How can one binder cover a greasy patch while also satisfying the charged groups around it? That is the problem posed by this site on a type II toxin-antitoxin system RelE/ParE family toxin from Chloracidobacterium sp., where leucine, isoleucine and aromatic side chains lie between glutamates on one side and a lysine- and arginine-rich loop on the other.

Target sequence, possibly one domain of the protein: MKARFHRLERLELKSAVEYYNREEPGLGDIFGRIVREATSELRAEPQRWPVFEGRIRRYFLKKFRYVLLYAESQGSILVVAVMHSSRKPGYWKDRVD

Starting nanobody: QVQLVESGGGLVQAGGSLRLSCAASGRTFSIFAIGWFRQAPGKEREFVAAIIWDGDRTYYADSVKGRFTISRDNAKNTVYLQMNSLKPEDTAVYYCAAVSTLGIGLRRVSAYDYWGQGTQVTVSS

Here is the predicted structure of the unmutated complex.
């Protein structure tokens, strides 16, 4: 099962990695690794985490105050948001249809 | 919930060494990082060093690089700060702090959720 990021979500991931690397060398690399580990969990157990809205599920990232919003689609995982936990809910909805 | 207890502070002459300990208890599984901070009288609490709980990554304030070493004993849930070549300017109360879920950078006081009570380090000339 594949996990994919929407174009805008890849930019969110890149921005977070860059932010943490500016704070400390290598910290953003740890963030990136933890996102990759999260997507491995999502691929292994796509329905383990609660439905947040519609078909979108919510995974609270380990170690960082970020949330992955994802959906299962035809045997793969689509990550539709990589957002700081303090961000306003719903901004990602224009990305999913 | 995480509790932190510092120990190992004391009085030492300039050029000497001390080893501080930070013993963690409670939900230690969830810890992402432990940091050491220090506060001299009349000054703000400042970053000294941090260690990623899982990891091979450590970070140091420029003022302590090469003199201080942060390390961890996973079996004892304890983080150490080995302080060598101590200077009078290192005199402060030293605090350890823990964060489970990082929202901002590791050098910032506000990044940390749990704090110990502090241990006094005094370096005489």

Every structure and effect on binding here is a computed estimate, presumably reasonable but never measured. Numbering runs sequentially along each chain, not by an antibody scheme. Substitutions are always in the binder, and each design is compared with the template, the best design so far.

## Design 1: position 107

Q: The binder's Arg107, in CDR3, packs against the target's Glu24 and forms a salt bridge with it. What happens with glutamine in its place?

A: The design comes out behind in the prediction and is dropped. It has no reliable docked position. Losing the charge pair may matter in this particular template.

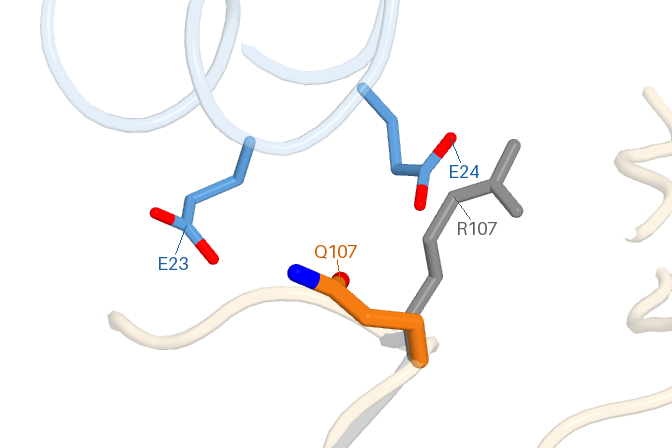
Glutamine in place of Arg107, overlaid on the template's pose near Glu23 and Glu24, with the old side chain gray, the new one orange and target residues blue. Each close-up shows one of several predicted models, with close polar atoms joined by dashes; the description keeps to bonds found in a majority of the models.

## Design 2: positions 103 and 106

Q: In CDR3, Gly103 hydrogen-bonds through its backbone to the target's Tyr20 and His84, while Leu106 rests on the target's Leu27. What about tryptophan in place of Gly103 and arginine in place of Leu106?

A: This is a poorer predicted binder, so the template stays. Its placement is uncertain. Added bulk or a charge on a nonpolar contact could be responsible.

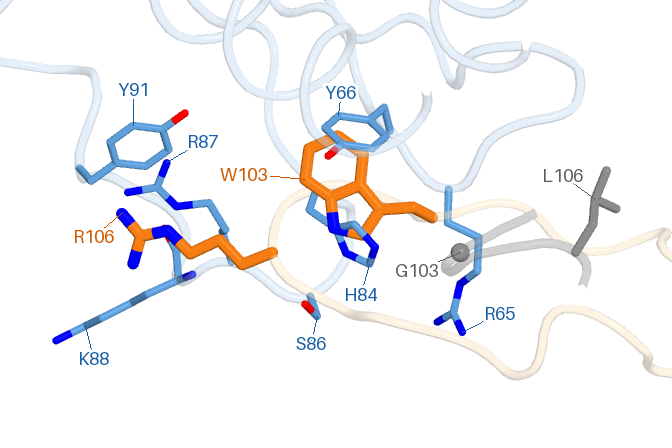
Trp103 and Arg106 overlaid on the template's pose, with target residues including Arg65, His84 and Arg87.

## Design 3: positions 102 and 108

Q: CDR3's Leu102 touches the target's Tyr20, Leu27 and Phe64, and its backbone bonds to Tyr20, Lys63 and Arg65. The binder's Arg108 pairs with the target's Glu23. How does tryptophan in place of Leu102 fare, with tyrosine in place of Arg108?

A: The pair is computed to be unfavorable and is discarded. No clear binding geometry emerges, and crowding at 102 cannot be separated from the lost charge at 108.

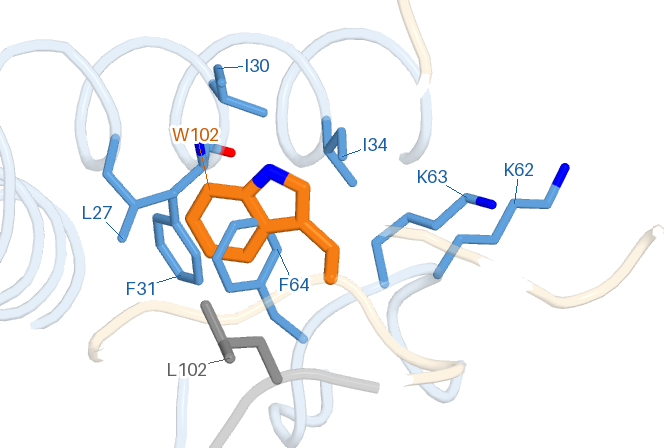
Tryptophan in place of Leu102, overlaid on the template's pose near the target's Leu27, Ile30 and Phe64.

## Design 4: position 102

Q: What if the only substitution is arginine in place of Leu102, amid those nonpolar target side chains?

A: It is predicted to bind far worse and is dropped. The docking is unreliable, plausibly because a long, charged side chain fits poorly where leucine sits.

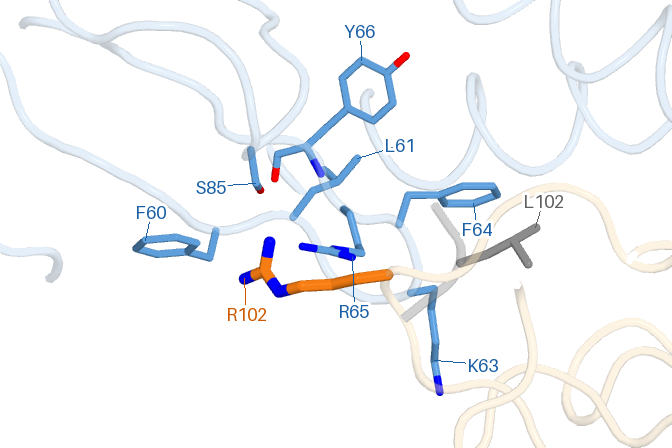
Arginine in place of Leu102, overlaid on the template's pose near the target's Phe60, Phe64 and Arg65.

## Design 5: positions 59 and 101

Q: Tyr59, in CDR2, lies against the target's Glu24 and bonds to the backbone of Pro25. Thr101, in CDR3, touches the target's Lys63, Phe64 and Arg65. What follows from tryptophan in place of Tyr59 and lysine in place of Thr101?

A: The design comes out ahead in the prediction and becomes the template. Trp59 keeps tyrosine's contacts and also reaches the target's Leu27 and Ile30. Lys101 still touches Lys63 and Phe64, and hydrogen-bonds to the backbone of the target's Leu61 and, through its own backbone, to Arg65. Wider nonpolar coverage and new hydrogen bonds may both contribute.

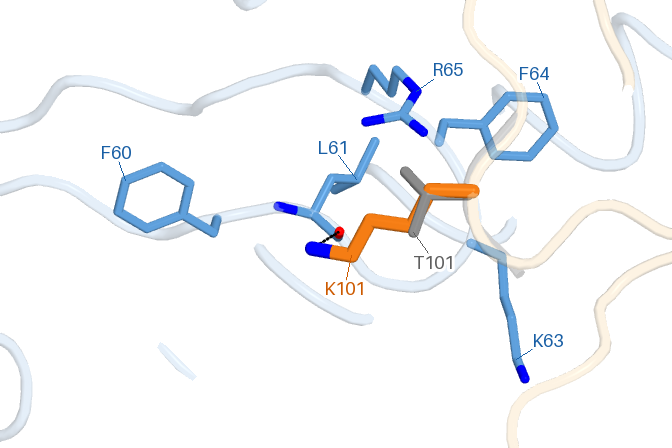
Lysine in place of Thr101, with the target's Leu61, Lys63, Phe64 and Arg65.

## Design 6: positions 59 and 103

Q: Trp59 now spans the target's Glu24, Leu27 and Ile30, and Gly103 still bonds to Tyr20 and His84. What about tyrosine in place of Trp59 and glutamate in place of Gly103?

A: The result is a much poorer predicted binder and is set aside. With no dependable pose, the cost could lie in the smaller ring, the glutamate, or both.

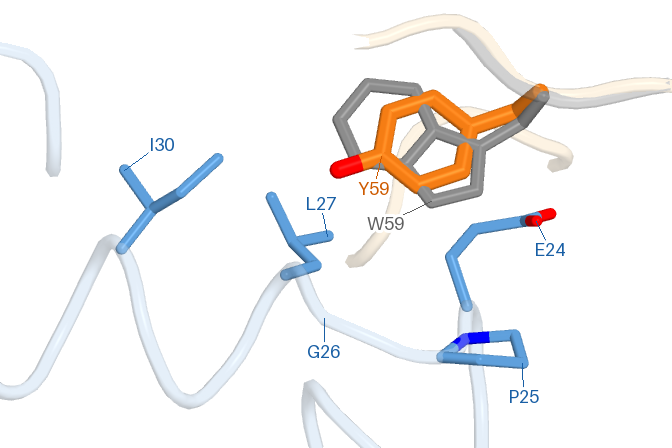
Tyrosine in place of Trp59, overlaid on the template's pose near the target's Glu24, Pro25, Leu27 and Ile30.

## Design 7: positions 31 and 32

Q: In CDR1, Ile31 grazes the target's Lys63, while Phe32 packs against Ile30, Lys63 and Phe64. How do methionine in place of Ile31 and valine in place of Phe32 fare?

A: The prediction is essentially level, and the template stays. Met31 has no lasting target contact, and Val32 touches only Lys63. The binder's Ile52 leaves the target's Ile30, but its Trp53 moves onto Ile30 and Lys63, perhaps compensating.

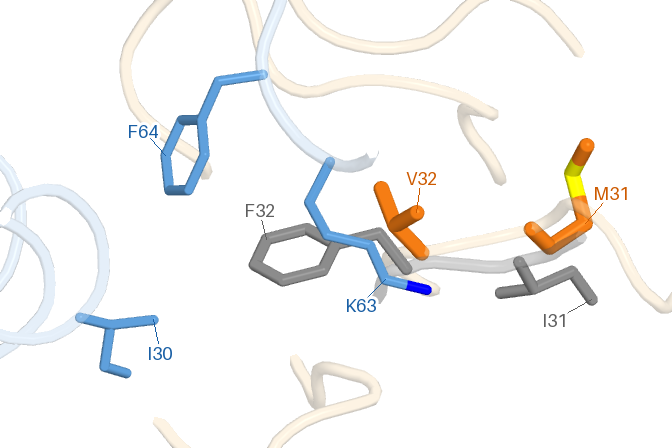
Val32 and Met31, with the target's Ile30, Lys63 and Phe64.

## Design 8: position 102

Q: In this template, Leu102 touches the target's Leu27 and Phe64 and pairs backbones with Lys63 and Arg65. What does arginine in its place do here?

A: It comes out far behind in the prediction and is discarded. Its pose is again uncertain, suggesting that the mismatch persists despite Trp59 and Lys101.

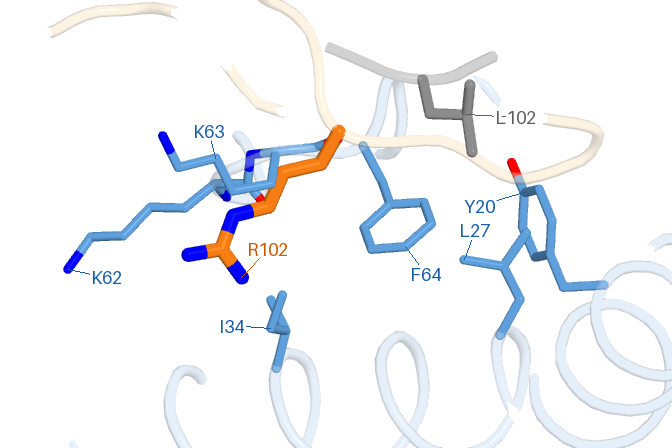
Arginine in place of Leu102, overlaid on the template's pose near the target's Tyr20, Leu27 and Phe64.

## Design 9: positions 102 and 107

Q: Arg107 now bonds to the backbone of the target's Glu23 besides pairing with Glu24. What if aspartate in place of Arg107 accompanies arginine in place of Leu102?

A: The combination is computed to be strongly unfavorable and is dropped. No convincing complex appears. Aspartate might repel the target's glutamates, but Arg102 alone could explain the result.

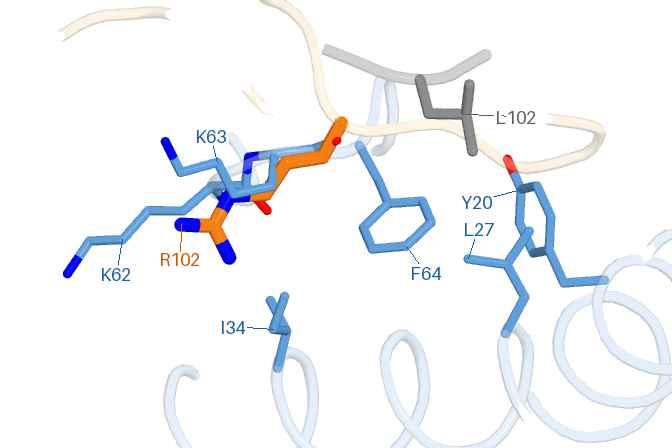
Arg102 from this design, overlaid on the template's pose near the target's Leu27, Ile34 and Phe64.

## Design 10: positions 30 and 102

Q: CDR1's Ser30 only brushes the target's Lys63, whereas Leu102 sits against Leu27 and Phe64. What about tryptophan in place of Ser30 and phenylalanine in place of Leu102?

A: This design is predicted to bind much worse, leaving the template unchanged. Its placement is doubtful, and either ring might be too bulky.

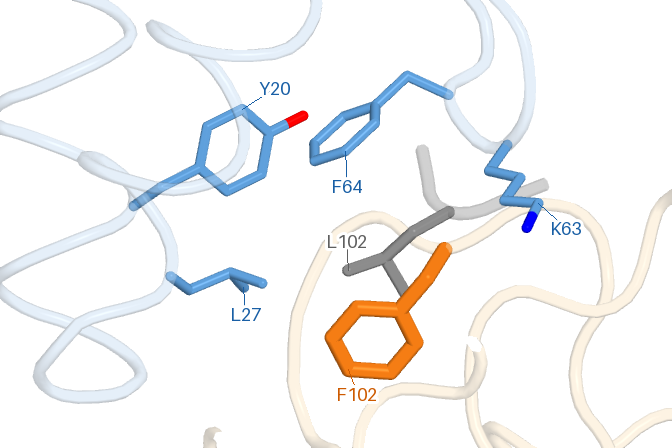
Phenylalanine in place of Leu102, with the target's Tyr20, Leu27, Lys63 and Phe64.

## Design 11: position 104

Q: Ile104, in CDR3, makes glancing contact with the target's Tyr19 and Tyr20. What does glutamine in its place do?

A: Predicted binding is about the same, and the substitution is not kept. Gln104 skims the same tyrosines, so this position probably contributes little.

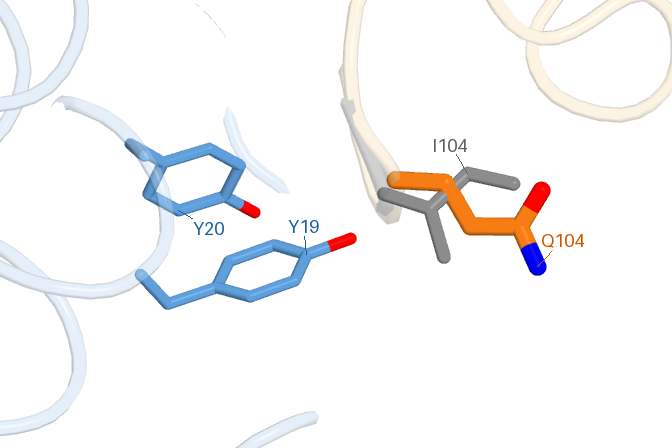
Glutamine in place of Ile104, with the target's Tyr19 and Tyr20.

## Design 12: positions 32 and 106

Q: Phe32 contacts the target's Ile30, Lys63 and Phe64, and Leu106 contacts Glu24 and Leu27. How do tyrosine in place of Phe32 and isoleucine in place of Leu106 fare?

A: They fall far behind in the prediction and are discarded. No trustworthy pose remains. An added hydroxyl or a shifted branch might disturb close packing.

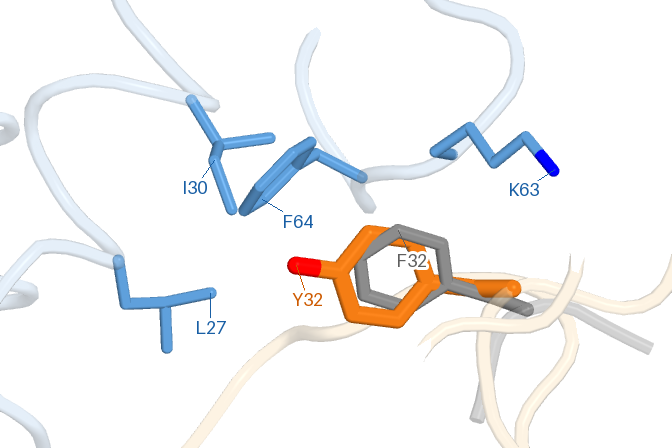
Tyrosine in place of Phe32, with the target's Leu27, Ile30, Lys63 and Phe64.

## Design 13: position 107

Q: Arg107 still engages the target's Glu23 and Glu24. What does glutamine in its place do in the template carrying Trp59 and Lys101?

A: It yields a better predicted binder, which becomes the template. Gln107 packs against Glu24 and bonds to it through its own backbone, while the binder's Leu102 regains a backbone bond to the target's Tyr20. Set beside design 1, this suggests that the salt bridge becomes dispensable once other contacts hold the binder in place.

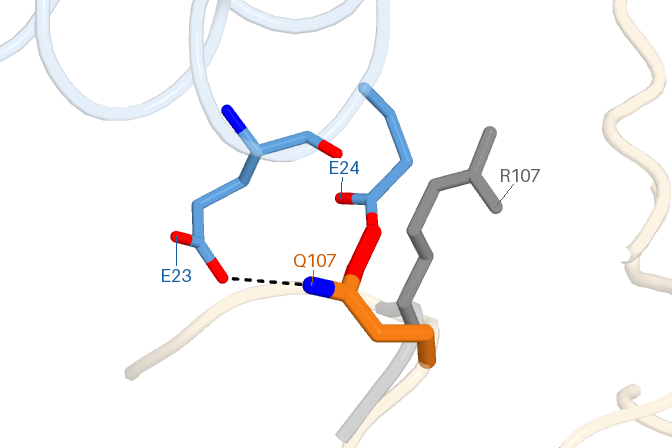
Glutamine in place of Arg107, with the target's Glu23 and Glu24.

## Design 14: position 102

Q: Leu102 now packs against the target's Tyr20, Leu27 and Phe64. What happens with phenylalanine in its place and nothing else?

A: The substitution is computed to be highly unfavorable and is dropped. The binder finds no settled position. Since phenylalanine is also nonpolar, size and shape apparently matter here too.

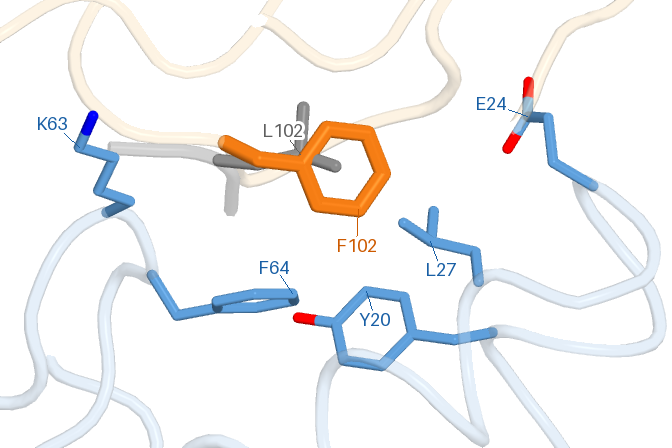
Phenylalanine in place of Leu102, with the target's Tyr20, Glu24, Leu27 and Phe64.

## Design 15: position 106

Q: Leu106 lies on the target's Glu24 and Leu27, its backbone bonding to Glu24. What about arginine in its place?

A: The design is predicted to bind far worse and is not kept. Its docking is uncertain. Despite the nearby glutamates, leucine's fit against Leu27 seems more valuable than a positive charge.

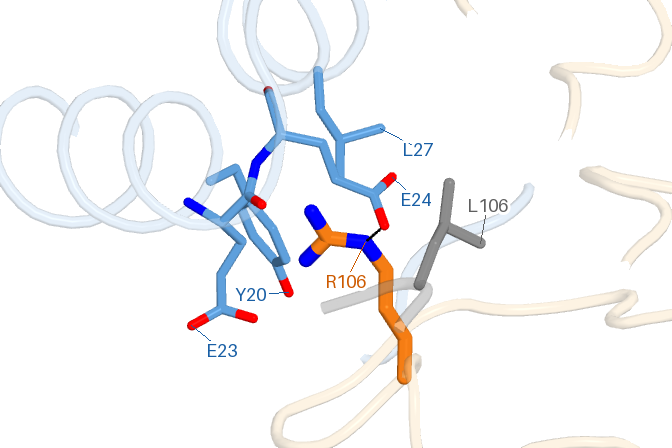
Arginine in place of Leu106, with the target's Glu23, Glu24 and Leu27.

## Design 16: positions 29 and 103

Q: CDR1's Phe29 hardly reaches the target's Lys63, and Gly103 bonds to Tyr20 and His84. What follows from aspartate in place of each?

A: The pair comes out ahead in the prediction and becomes the template. Asp103 keeps a backbone bond to Tyr20, hydrogen-bonds to His84 and packs against the target's Arg65. The backbones of the binder's Asp29, Ser30 and Ile31 now bond to Lys63, and Lys101 touches the target's Lys62, although Leu102 and Gly105 lose backbone bonds to the target's Tyr20 and Tyr19, respectively. Short acidic side chains plausibly suit this basic region, but neither is tested alone.

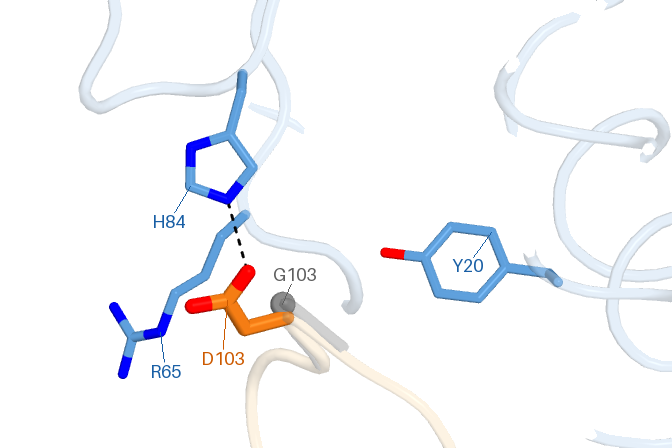
Aspartate in place of Gly103, with the target's Tyr20, Arg65 and His84.

## Design 17: position 52

Q: Ile52, in CDR2, packs against the target's Ile30. What does methionine in its place do?

A: It makes a far poorer predicted binder and is dropped. Met52 still touches Ile30. The binder's Arg57 shifts its bond from the target's Pro25 to Gly26, and Gln107 loses one to Glu23. These modest changes do not clearly explain so large a drop.

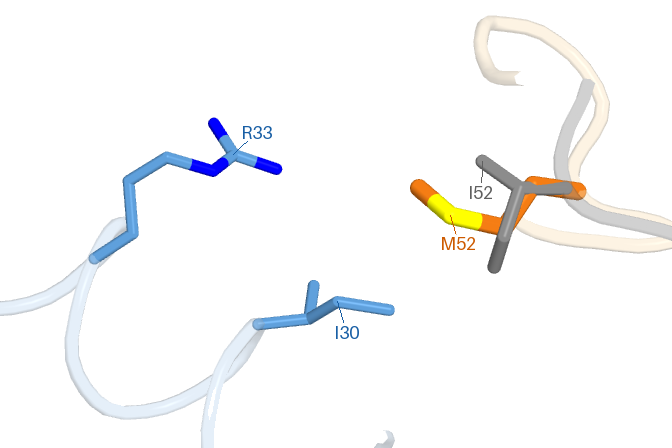
Methionine in place of Ile52, with the target's Ile30 and Arg33.

## What the target wants

The best overall is design 16, which carries Asp29, Trp59, Lys101, Asp103 and Gln107. It comes out far ahead of the start in the prediction, with a confidently modelled interface.

Its sequence: QVQLVESGGGLVQAGGSLRLSCAASGRTDSIFAIGWFRQAPGKEREFVAAIIWDGDRTWYADSVKGRFTISRDNAKNTVYLQMNSLKPEDTAVYYCAAVSKLDIGLQRVSAYDYWGQGTQVTVSS

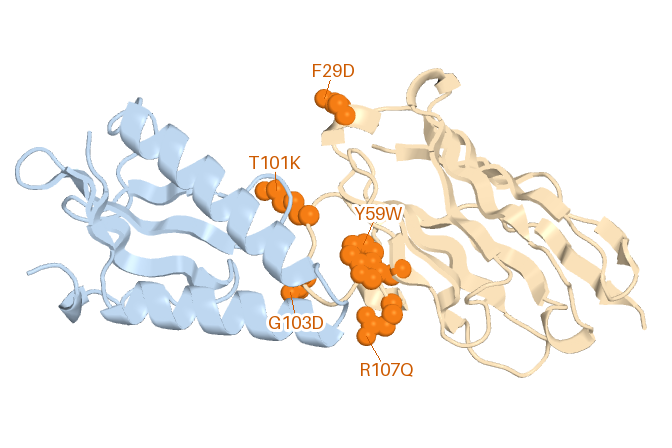
The final complex, with the target pale blue, the binder pale orange and side chains that differ from the start as orange spheres.

The predictions favor closely fitted nonpolar side chains over the target's Tyr20, Leu27, Ile30 and Phe64. The binder's Leu102 is central, packing there while pairing backbones with the target's Lys63 and Arg65. Leu106, Ile52, Trp59 and Phe32 complete the cover, although valine at 32 is tolerated alongside Met31.

Around that patch, the predictions favor polar partners. The binder's Asp29 and Asp103 arrive together at the target's basic side, where Lys101, introduced with Trp59, lies along the loop and Asp113 pairs with Arg65. On the acidic side, the binder's Arg108 pairs with Glu23, and glutamine is preferred at 107 only in the template containing Trp59 and Lys101.

The clearest things to avoid, by these predictions, are arginine or phenylalanine at 102, arginine at 106 and methionine at 52. Tryptophan at 102, tryptophan or glutamate at 103, tyrosine at 32 and isoleucine at 106 are suspect, but each appears only alongside another substitution.